The binder covers a surface of the target, a DUF3809 domain-containing protein from Deinococcus, where a helix lies alongside strands and their neighboring loops. The binder is a 65-residue miniprotein with three helices. All structures and outcomes here are computed by a structural model, so the effects are plausible but untested predictions.

The target sequence is: MILESAQTFTLKHPRGFDEALRFVRSPEVSLARVRFLSDLTNRDGQVGGRLTVKTPGLGDIHLPFASRLQPEQDGASLQALTLPDRNWVAVDGRASVTPTADMTFRFHFTAHVTLPDVPGWGSAAFEKMVSAAAQRTLTRVADALPRDLEAALPTPE

The starting binder sequence is: QSPEFKEQFLSFVREVLERMKDKKEREKLFKEVRKAVQEASEEEFDDAILFVLAILINHLQRNDQ

Structure prediction before any mutation:
């Protein structure tokens, strides 16, 4: 099962171009308040963590990810690394900064989820139902990115 | 979701949970899923489906070992 969601949005950094550039190049800071991400690390440009989907019962869904951070002219990118896990998420992204400290982010999430093969009625119908619900959930979760990234910004001076 | 669809879904969940070795845990999880499915509004039904997905991911990976 493969699920995709993309988010593009613009935020203004309250402290100018140099601070905005540092912010987009520091995902351990800029993504720190994203509530569906946890265990964020940045080790020499290898960004890792987990995407977490809350459930009403026992256990959450955790999808590990790893991405390579590359500085770019007036921005940064994240390039997803393939993980050997049965369930994982590819996190790709780009951010660019204008001289007036407008930051444009593009994120692309690709969730890879392996379902068990269960003999019985309508396993294909079950997969379709689960896929549709998971797709709606991934989209809803990703819709929180602008608010959650904005929450990591410093106060204006 | 109709009552008939909810019962078909719960029957399928029951069959999946039979792969778990711990009978007490199976019955506990099924009771929780049944309650979530039977009480769910249309919006809440996605949450019940995700709960089942979490069970499959977390418990099936354990049972494969």
């Amino acid at each position: 099962m493969i699920l995709e969601s993309a988010q593009t949005f613009t935020l203004k950094h309250p402290r100018g171009f140099d601070e905005a550039l540092r912010f987009v190049r520091s995902p351990e800071v800029s993504l720190a308040r994203v509530r569906f991400l946890s265990d964020l690390t940045n080790r020499d440009g290898q960004v890792g963590g987990r995407l977490t989907v809350k459930t009403p019962g026992l256990g959450d869904i955790h999808l590990p990810f790893a991405s390579r951070l590359q500085p770019e002219q007036d921005g940064a990118s994240l390039q997803a690394l393939t993980l050997p896990d049965r369930n994982w998420v590819a996190v790709d992204g780009r951010a660019s900064v204008t001289p007036t400290a407008d930051m444009t982010f593009r994120f692309h999430f690709t969730a890879h989820v392996t379902l068990p093969d269960v003999p019985g009625w309508g396993s294909a119908a079950f997969e379709k139902m689960v896929s549709a619900a998971a797709q709606r959930t991934l989209t809803r979760v990703a819709d929180a990115l602008p608010r959650d990234l904005e929450a990591a910004l410093p106060t204006p001076e | 979701q109709s009552p008939e669809f909810k019962e078909q879904f719960l029957s399928f969940v029951r069959e999946v949970l039979e792969r778990m070795k711990d009978k007490k845990e199976r019955e506990k999880l099924f009771k929780e899923v049944r309650k979530a499915v039977q009480e769910a509004s249309e919006e809440e039904f996605d949450d019940a489906i995700l709960f089942v997905l979490a069970i499959l991911i977390n418990h099936l990976q354990r049972n494969d070992q």

Every mutation is in the binder, and the residues it is said to touch belong to the target. Each candidate is made from, and compared with, the best design so far.

What happens on mutating phenylalanine 12 to tyrosine and leucine 50 to valine? The first lies against the target's Val118, Trp121 and Phe126, the second against Ala134 and Thr137. Predicted binding is about the same, and neither mutation is kept. Both positions retain their partners, while the binder's Tyr12 adds a hydrogen bond to the Pro116 backbone and its Val50 reaches Ile61. The binder also shifts and loses contacts elsewhere, perhaps cancelling these gains.

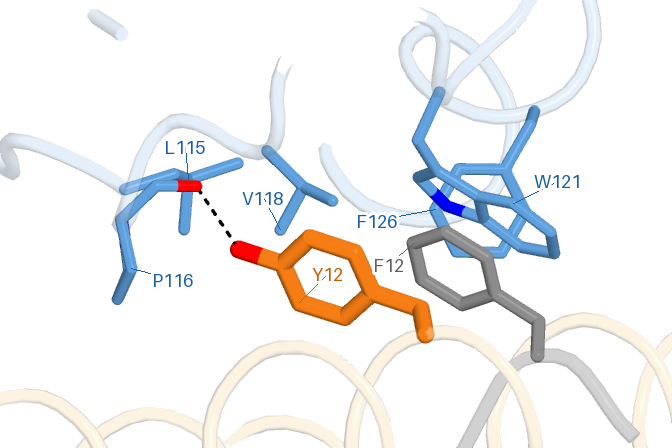
Phenylalanine 12 to tyrosine near the target's Pro116, Val118, Trp121 and Phe126, with the old side chain gray, the new one orange and target residues blue. In every panel, a dashed line is a polar contact in that particular model; the description keeps to bonds found in a majority of the models.

How does the binder fare with leucine 17 to valine and glutamate 32 to arginine? The leucine has no lasting target contact, and the glutamate only grazes Leu58. This candidate is predicted to bind worse and is dropped. The model cannot place it reliably, so contacts offer no explanation, though valine's weaker preference for helices could matter.

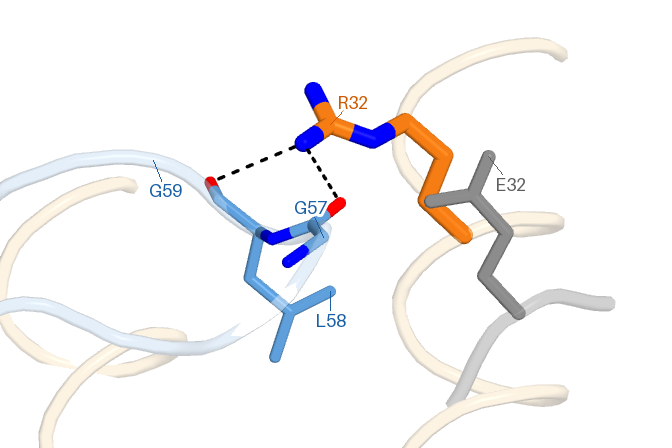
Glutamate 32 to arginine beside the target's Gly57, Leu58 and Gly59.

What if glutamate 32 to arginine is paired instead with glutamate 15 to proline, in the first helix, where the old side chain brushes Pro119 and Gly120? The pair is predicted to strengthen binding, and both are carried forward. The binder's Pro15 rests on Val118 and Pro119, while its Arg32 still only skims Leu58. The binder settles differently, with its Phe12 forming a backbone hydrogen bond to Trp121. A closer fit to this largely nonpolar loop may be responsible, though neither mutation is tested alone.

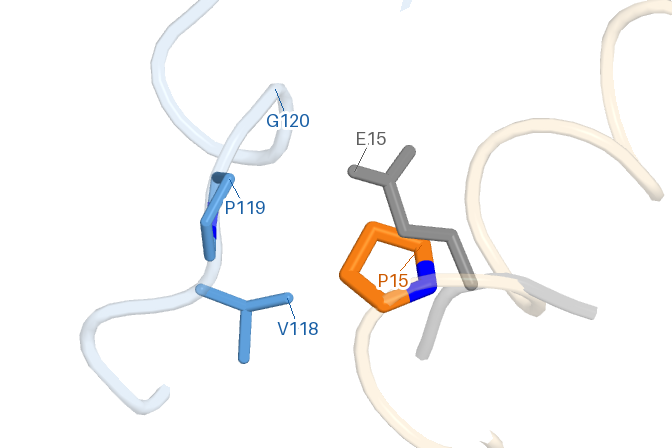
Glutamate 15 to proline beside the target's Val118, Pro119 and Gly120.

What follows from arginine 19 to alanine, arginine 32 to serine and aspartate 46 to glycine? These residues respectively hydrogen-bond to the Asp117 backbone, graze Leu58, and lie against Ala133 while forming a salt bridge with Arg136. The candidate comes out behind in the prediction and is set aside. The binder's Ala19 and Ser32 have no stable partners, and its Gly46 hardly reaches the target. Lost polar interactions probably contribute, and glycine may also loosen the third helix.

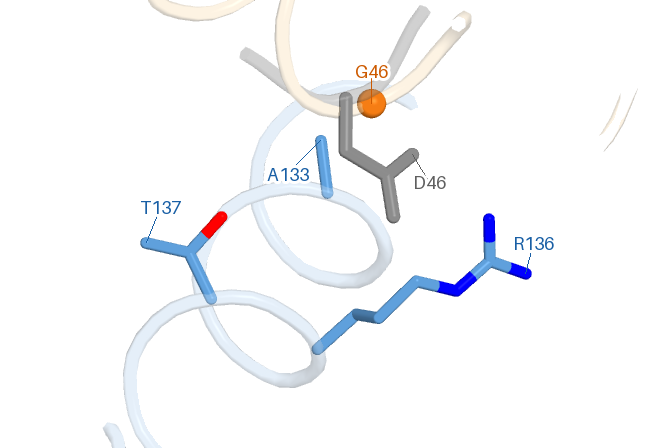
Aspartate 46 to glycine near the target's Ala133, Arg136 and Thr137.

What does leucine 53 to valine do, at a third-helix position touching Trp121, Phe126 and Val130? It is predicted to bind better and becomes the best design so far. Of those partners, the binder's Val53 holds only Trp121, while its Phe12 gains Met129. The contacts do not clearly explain the benefit, but a smaller nonpolar side chain may let neighboring residues seat more comfortably.

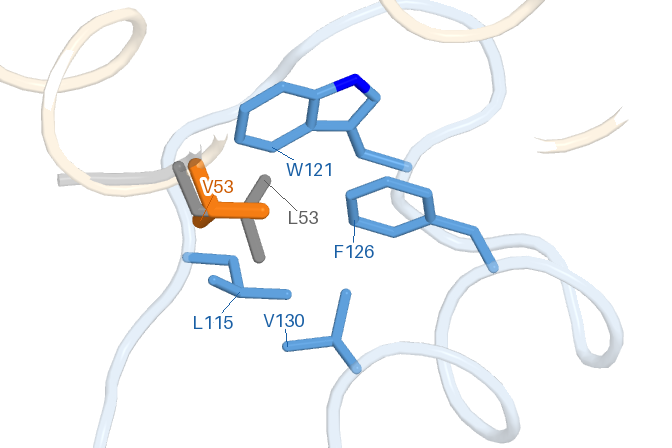
Leucine 53 to valine among the target's Leu115, Trp121, Phe126 and Val130.

What is the effect of proline 15 to alanine, valine 16 to isoleucine and isoleucine 57 to alanine? The proline touches Pro119, the valine Val118 and Trp121, and the isoleucine Pro116 and Trp121. Together they are predicted to weaken binding, and none is kept. The binder's Ala15 retains Pro119 and its Ile16 meets Pro116, Val118 and Phe126, but its Ala57 only brushes Thr114 and Pro116. Binder positions 16, 53 and 57 all release Trp121, and Phe12 loses its backbone hydrogen bond, suggesting a poorer hold on that loop.

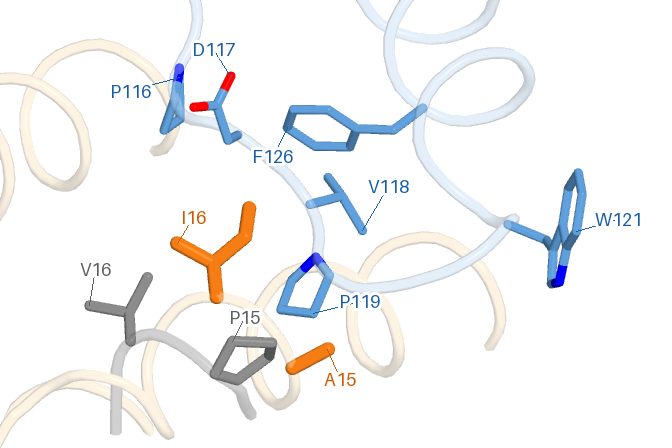
Valine 16 to isoleucine and proline 15 to alanine near the target's Pro116, Val118, Pro119, Trp121 and Phe126.

How do phenylalanine 12 to arginine and arginine 32 to methionine compare? The ring lies among Gly120, Trp121, Phe126 and Met129, and the original arginine just reaches Leu58. The candidate falls far behind in the prediction and is discarded. No dependable bound arrangement emerges. Putting a charge into an aromatic cluster is a likely cause, although the methionine's share is unknown.

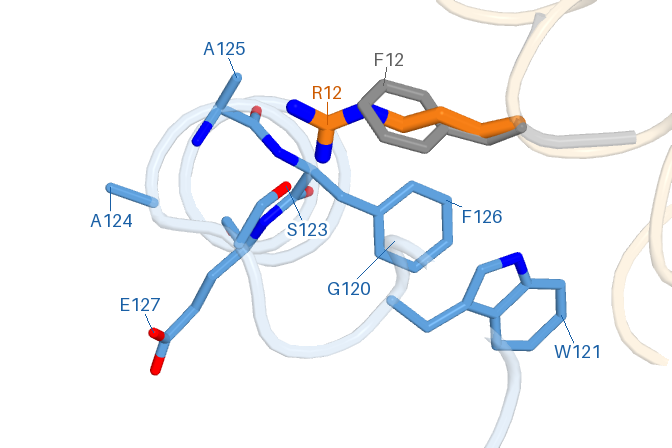
Phenylalanine 12 to arginine, overlaid on the earlier design's pose, near the target's Gly120, Trp121 and Phe126.

What comes of phenylalanine 5 to aspartate, alanine 54 to isoleucine and isoleucine 57 to serine? Beforehand, position 5 touches Met129, position 54 grazes Ile61, and position 57 rests on Pro116 and Trp121. This set comes out ahead in the prediction, and all three are carried forward. The binder's Asp5 scarcely meets Met129, but its Ile54 reaches Leu63 and Asn87. Its Ser57 stays against Pro116 and hydrogen-bonds to Arg86, Asn87 and the Thr114 backbone, while its Arg32 now bonds to the backbone of Gly57 and Leu58. Filling space beside the strands and pairing nearby polar groups may both help.

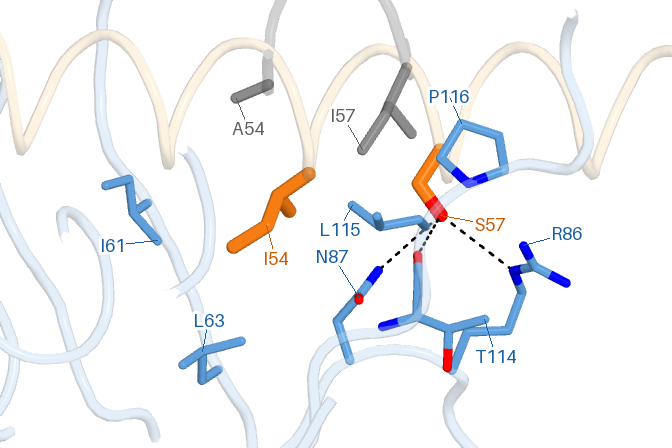
Isoleucine 57 to serine and alanine 54 to isoleucine near the target's Ile61, Leu63, Arg86, Asn87 and Thr114.

What about phenylalanine 9 to methionine and phenylalanine 51 to tyrosine? The first ring contacts Phe126 and Met129, and the second lies along Leu58, Gly59, Asp60 and Ile61. Binding is predicted to be worse, so both phenylalanines stay. The binder's Met9 finds no lasting partner, and its Tyr51 loses Asp60 without gaining a hydrogen bond. Either a missing ring or an unpaired hydroxyl could be costly.

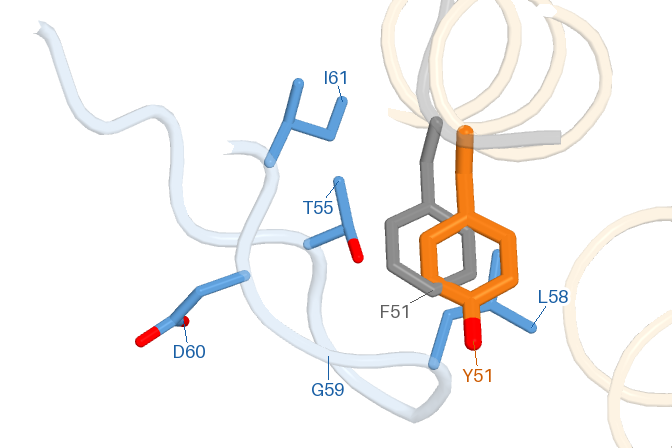
Phenylalanine 51 to tyrosine beside the target's Thr55, Leu58, Gly59, Asp60 and Ile61.

Does aspartate 5 to asparagine matter, where the side chain only skims Met129? Predicted binding is essentially unchanged, and the aspartate remains. Asparagine makes the same glancing contact, suggesting that charge matters little at this edge of the interface.

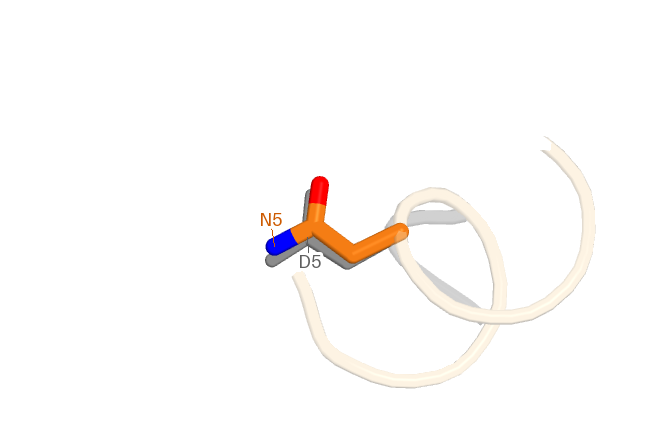
Aspartate 5 to asparagine, with no target residue close enough to be drawn.

What results from phenylalanine 9 to lysine, glutamate 44 to lysine and leucine 60 to arginine? The phenylalanine touches Phe126 and Met129, the glutamate Pro56, and the leucine Pro116. The candidate is predicted to bind far worse and is abandoned. None of the new side chains holds onto the target, and the binder's Phe12 loses its backbone hydrogen bond. Positive charges probably suit these nonpolar partners poorly, though their separate costs are unknown.

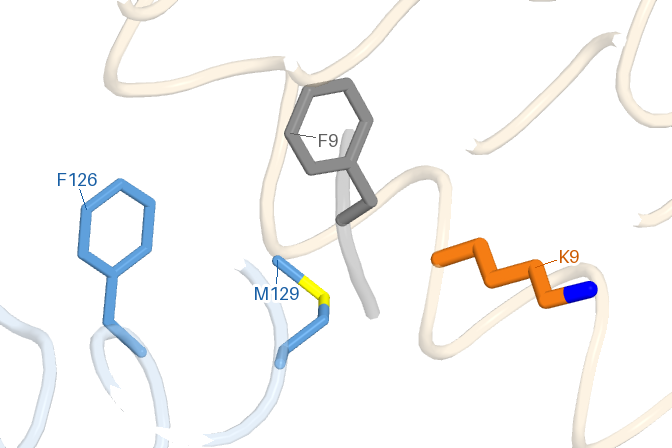
Phenylalanine 9 to lysine near the target's Phe126 and Met129.

What happens with valine 33 to isoleucine and aspartate 47 to leucine? The valine grazes Leu58, while the aspartate touches the target's Val53, hydrogen-bonds to Thr137 and forms a salt bridge with Arg140. The pair is predicted to strengthen binding and becomes the best design so far. The binder's Ile33 remains marginal, but its Leu47 nestles against the target's Val53, Thr55 and Thr137, and its Asp46 takes up a salt bridge with Arg140. Nonpolar packing may suit this spot between strand and helix while a neighbor supplies the charge.

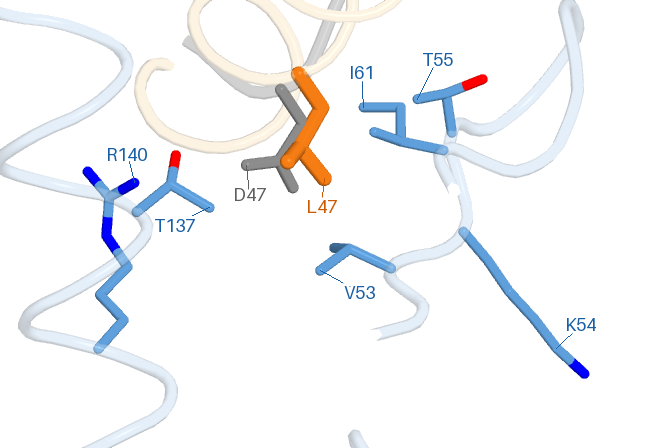
Aspartate 47 to leucine among the target's Val53, Thr55, Thr137 and Arg140.

How does phenylalanine 51 to histidine fare, replacing a ring that now covers Leu58, Gly59 and Ile61? It comes out behind in the prediction and is not kept. The binder's His51 retains those partners, adds Thr55 and Asp60, and hydrogen-bonds to Thr55 and the Leu58 backbone. Those bonds may not repay the cost of stripping water from a polar ring, and some contacts elsewhere disappear.

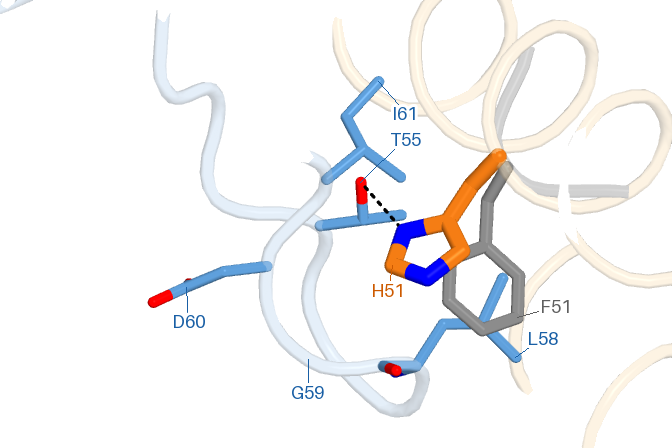
Phenylalanine 51 to histidine beside the target's Thr55, Leu58, Gly59, Asp60 and Ile61.

What do glutamate 44 to glutamine and aspartate 46 to glutamine do? The glutamate touches Pro56, and the aspartate lies on Ala133 with salt bridges to Arg136 and Arg140. They are predicted to weaken binding, so both acids stay. The binder's Gln44 keeps Pro56 and its Gln46 touches Ala133 and Arg136, but a neutral amide cannot form salt bridges. That loss is the likely cost, even though the binder's Glu43 now pairs with Arg140.

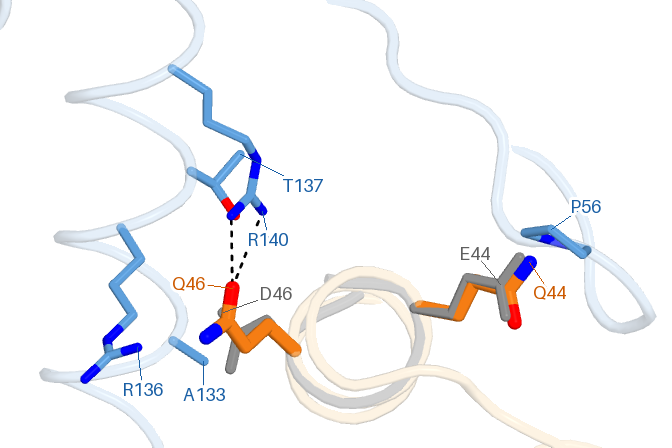
Aspartate 46 to glutamine and glutamate 44 to glutamine near the target's Pro56, Ala133, Arg136 and Arg140.

What follows from phenylalanine 9 to methionine, phenylalanine 51 to alanine and isoleucine 55 to leucine? Position 9 contacts Phe126 and Met129, position 51 covers Leu58, Gly59 and Ile61, and position 55 also meets Ile61. The candidate is predicted to bind worse and is dropped. The binder's Met9 keeps both partners this time, and its Ala51 touches Thr55, Leu58 and Ile61, but its Leu55 loses contact. Thinner nonpolar coverage around Ile61 may explain the result.

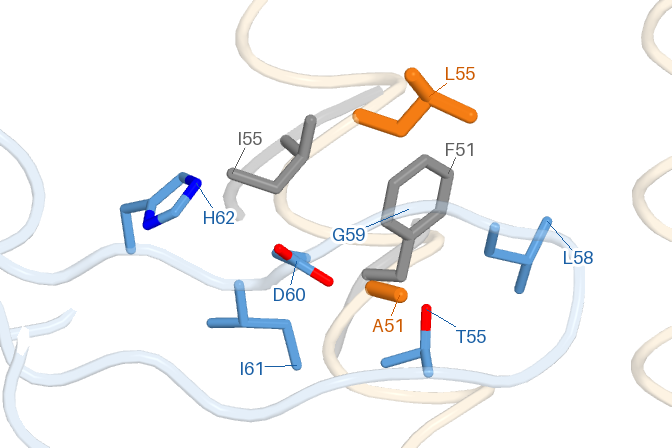
Phenylalanine 51 to alanine and isoleucine 55 to leucine near the target's Thr55, Leu58, Gly59 and Ile61.

How does the binder respond to phenylalanine 12 to leucine, proline 15 to tryptophan and phenylalanine 51 to proline? These positions contact Gly120, Trp121 and Phe126; Pro119; and Leu58, Gly59 and Ile61, respectively. The prediction puts this candidate far behind, and it is discarded. The binder shifts: its Leu12 holds only Phe126 and loses the backbone hydrogen bond, its Trp15 meets Trp121, and its Pro51 moves to the target's Val53 and Thr55. Losing both phenylalanines probably hurts, and proline may distort the third helix.

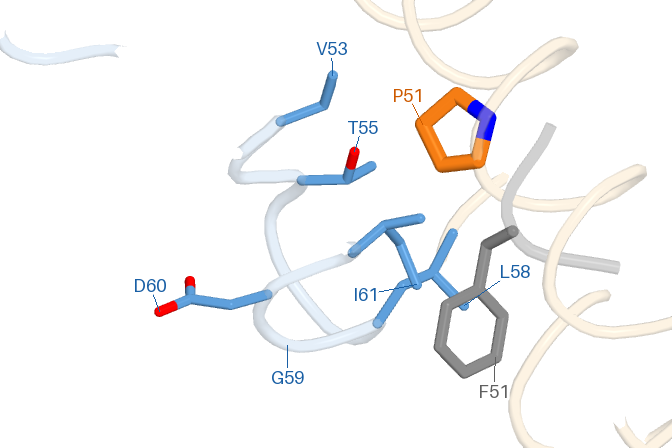
Phenylalanine 51 to proline near the target's Val53, Thr55, Leu58 and Ile61.

What does glutamine 8 to tyrosine change, where the side chain rests against Met129? Predicted binding stays about level, and the glutamine remains. The binder's Tyr8 keeps Met129 and adds Ala125, while its Arg19 loses the hydrogen bond to the Asp117 backbone, perhaps offsetting the extra packing.

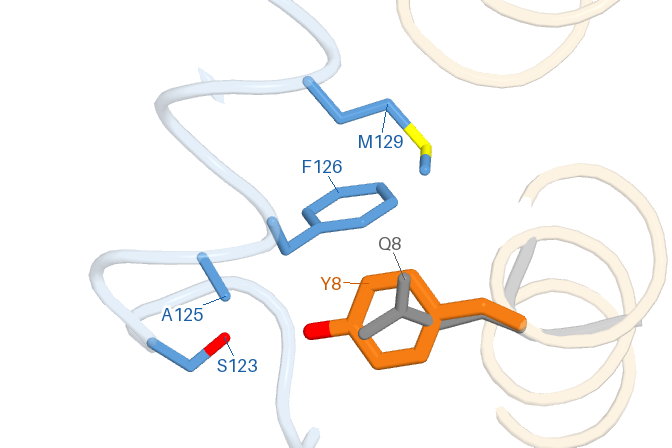
Glutamine 8 to tyrosine near the target's Ser123, Ala125, Phe126 and Met129.

The best design overall is the candidate that introduced valine 33 to isoleucine and aspartate 47 to leucine. It also inherits Asp5, Pro15, Arg32, Val53, Ile54 and Ser57. It is predicted to bind far better than the starting binder, with a confidently modelled interface.

Its sequence is: QSPEDKEQFLSFVRPVLERMKDKKEREKLFKRIRKAVQEASEEEFDLAILFVVIILSNHLQRNDQ

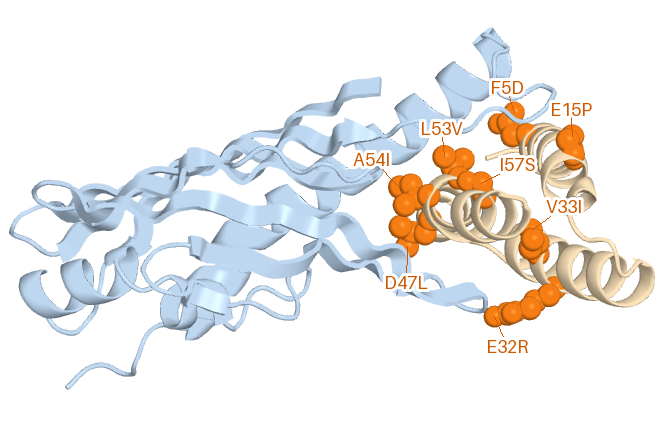
The whole final complex, with the target pale blue, the binder pale orange and side chains that differ from the start as orange spheres.

The predictions favor a nonpolar center with polar partners around it. On the binder's first helix, that means aromatic Phe9 and Phe12 against the target's Trp121, Phe126 and Met129, with compact Pro15 and Val16 along the adjoining loop. On the third helix, they favor Leu47 and Leu50 against the target's Thr137, Phe51 and Ile55 over Ile61, a modest Val53 beside Trp121, and Ile54 reaching toward Leu63.

Around this center, the favored binder has an acid at position 46 for the target's Arg136 and Arg140, and arginines at 19 and 32 to bond with loop backbones. Its small Ser57 ends up against Trp121, with its Gln61 bonding to Arg86. Binder positions 5 and 8 appear more tolerant. Although many mutations are tested only in combination, the predictions argue against positive charges at binder positions 9 and 12, removing the charge at 46, and putting a polar, small or helix-breaking residue at 51, even one that adds hydrogen bonds.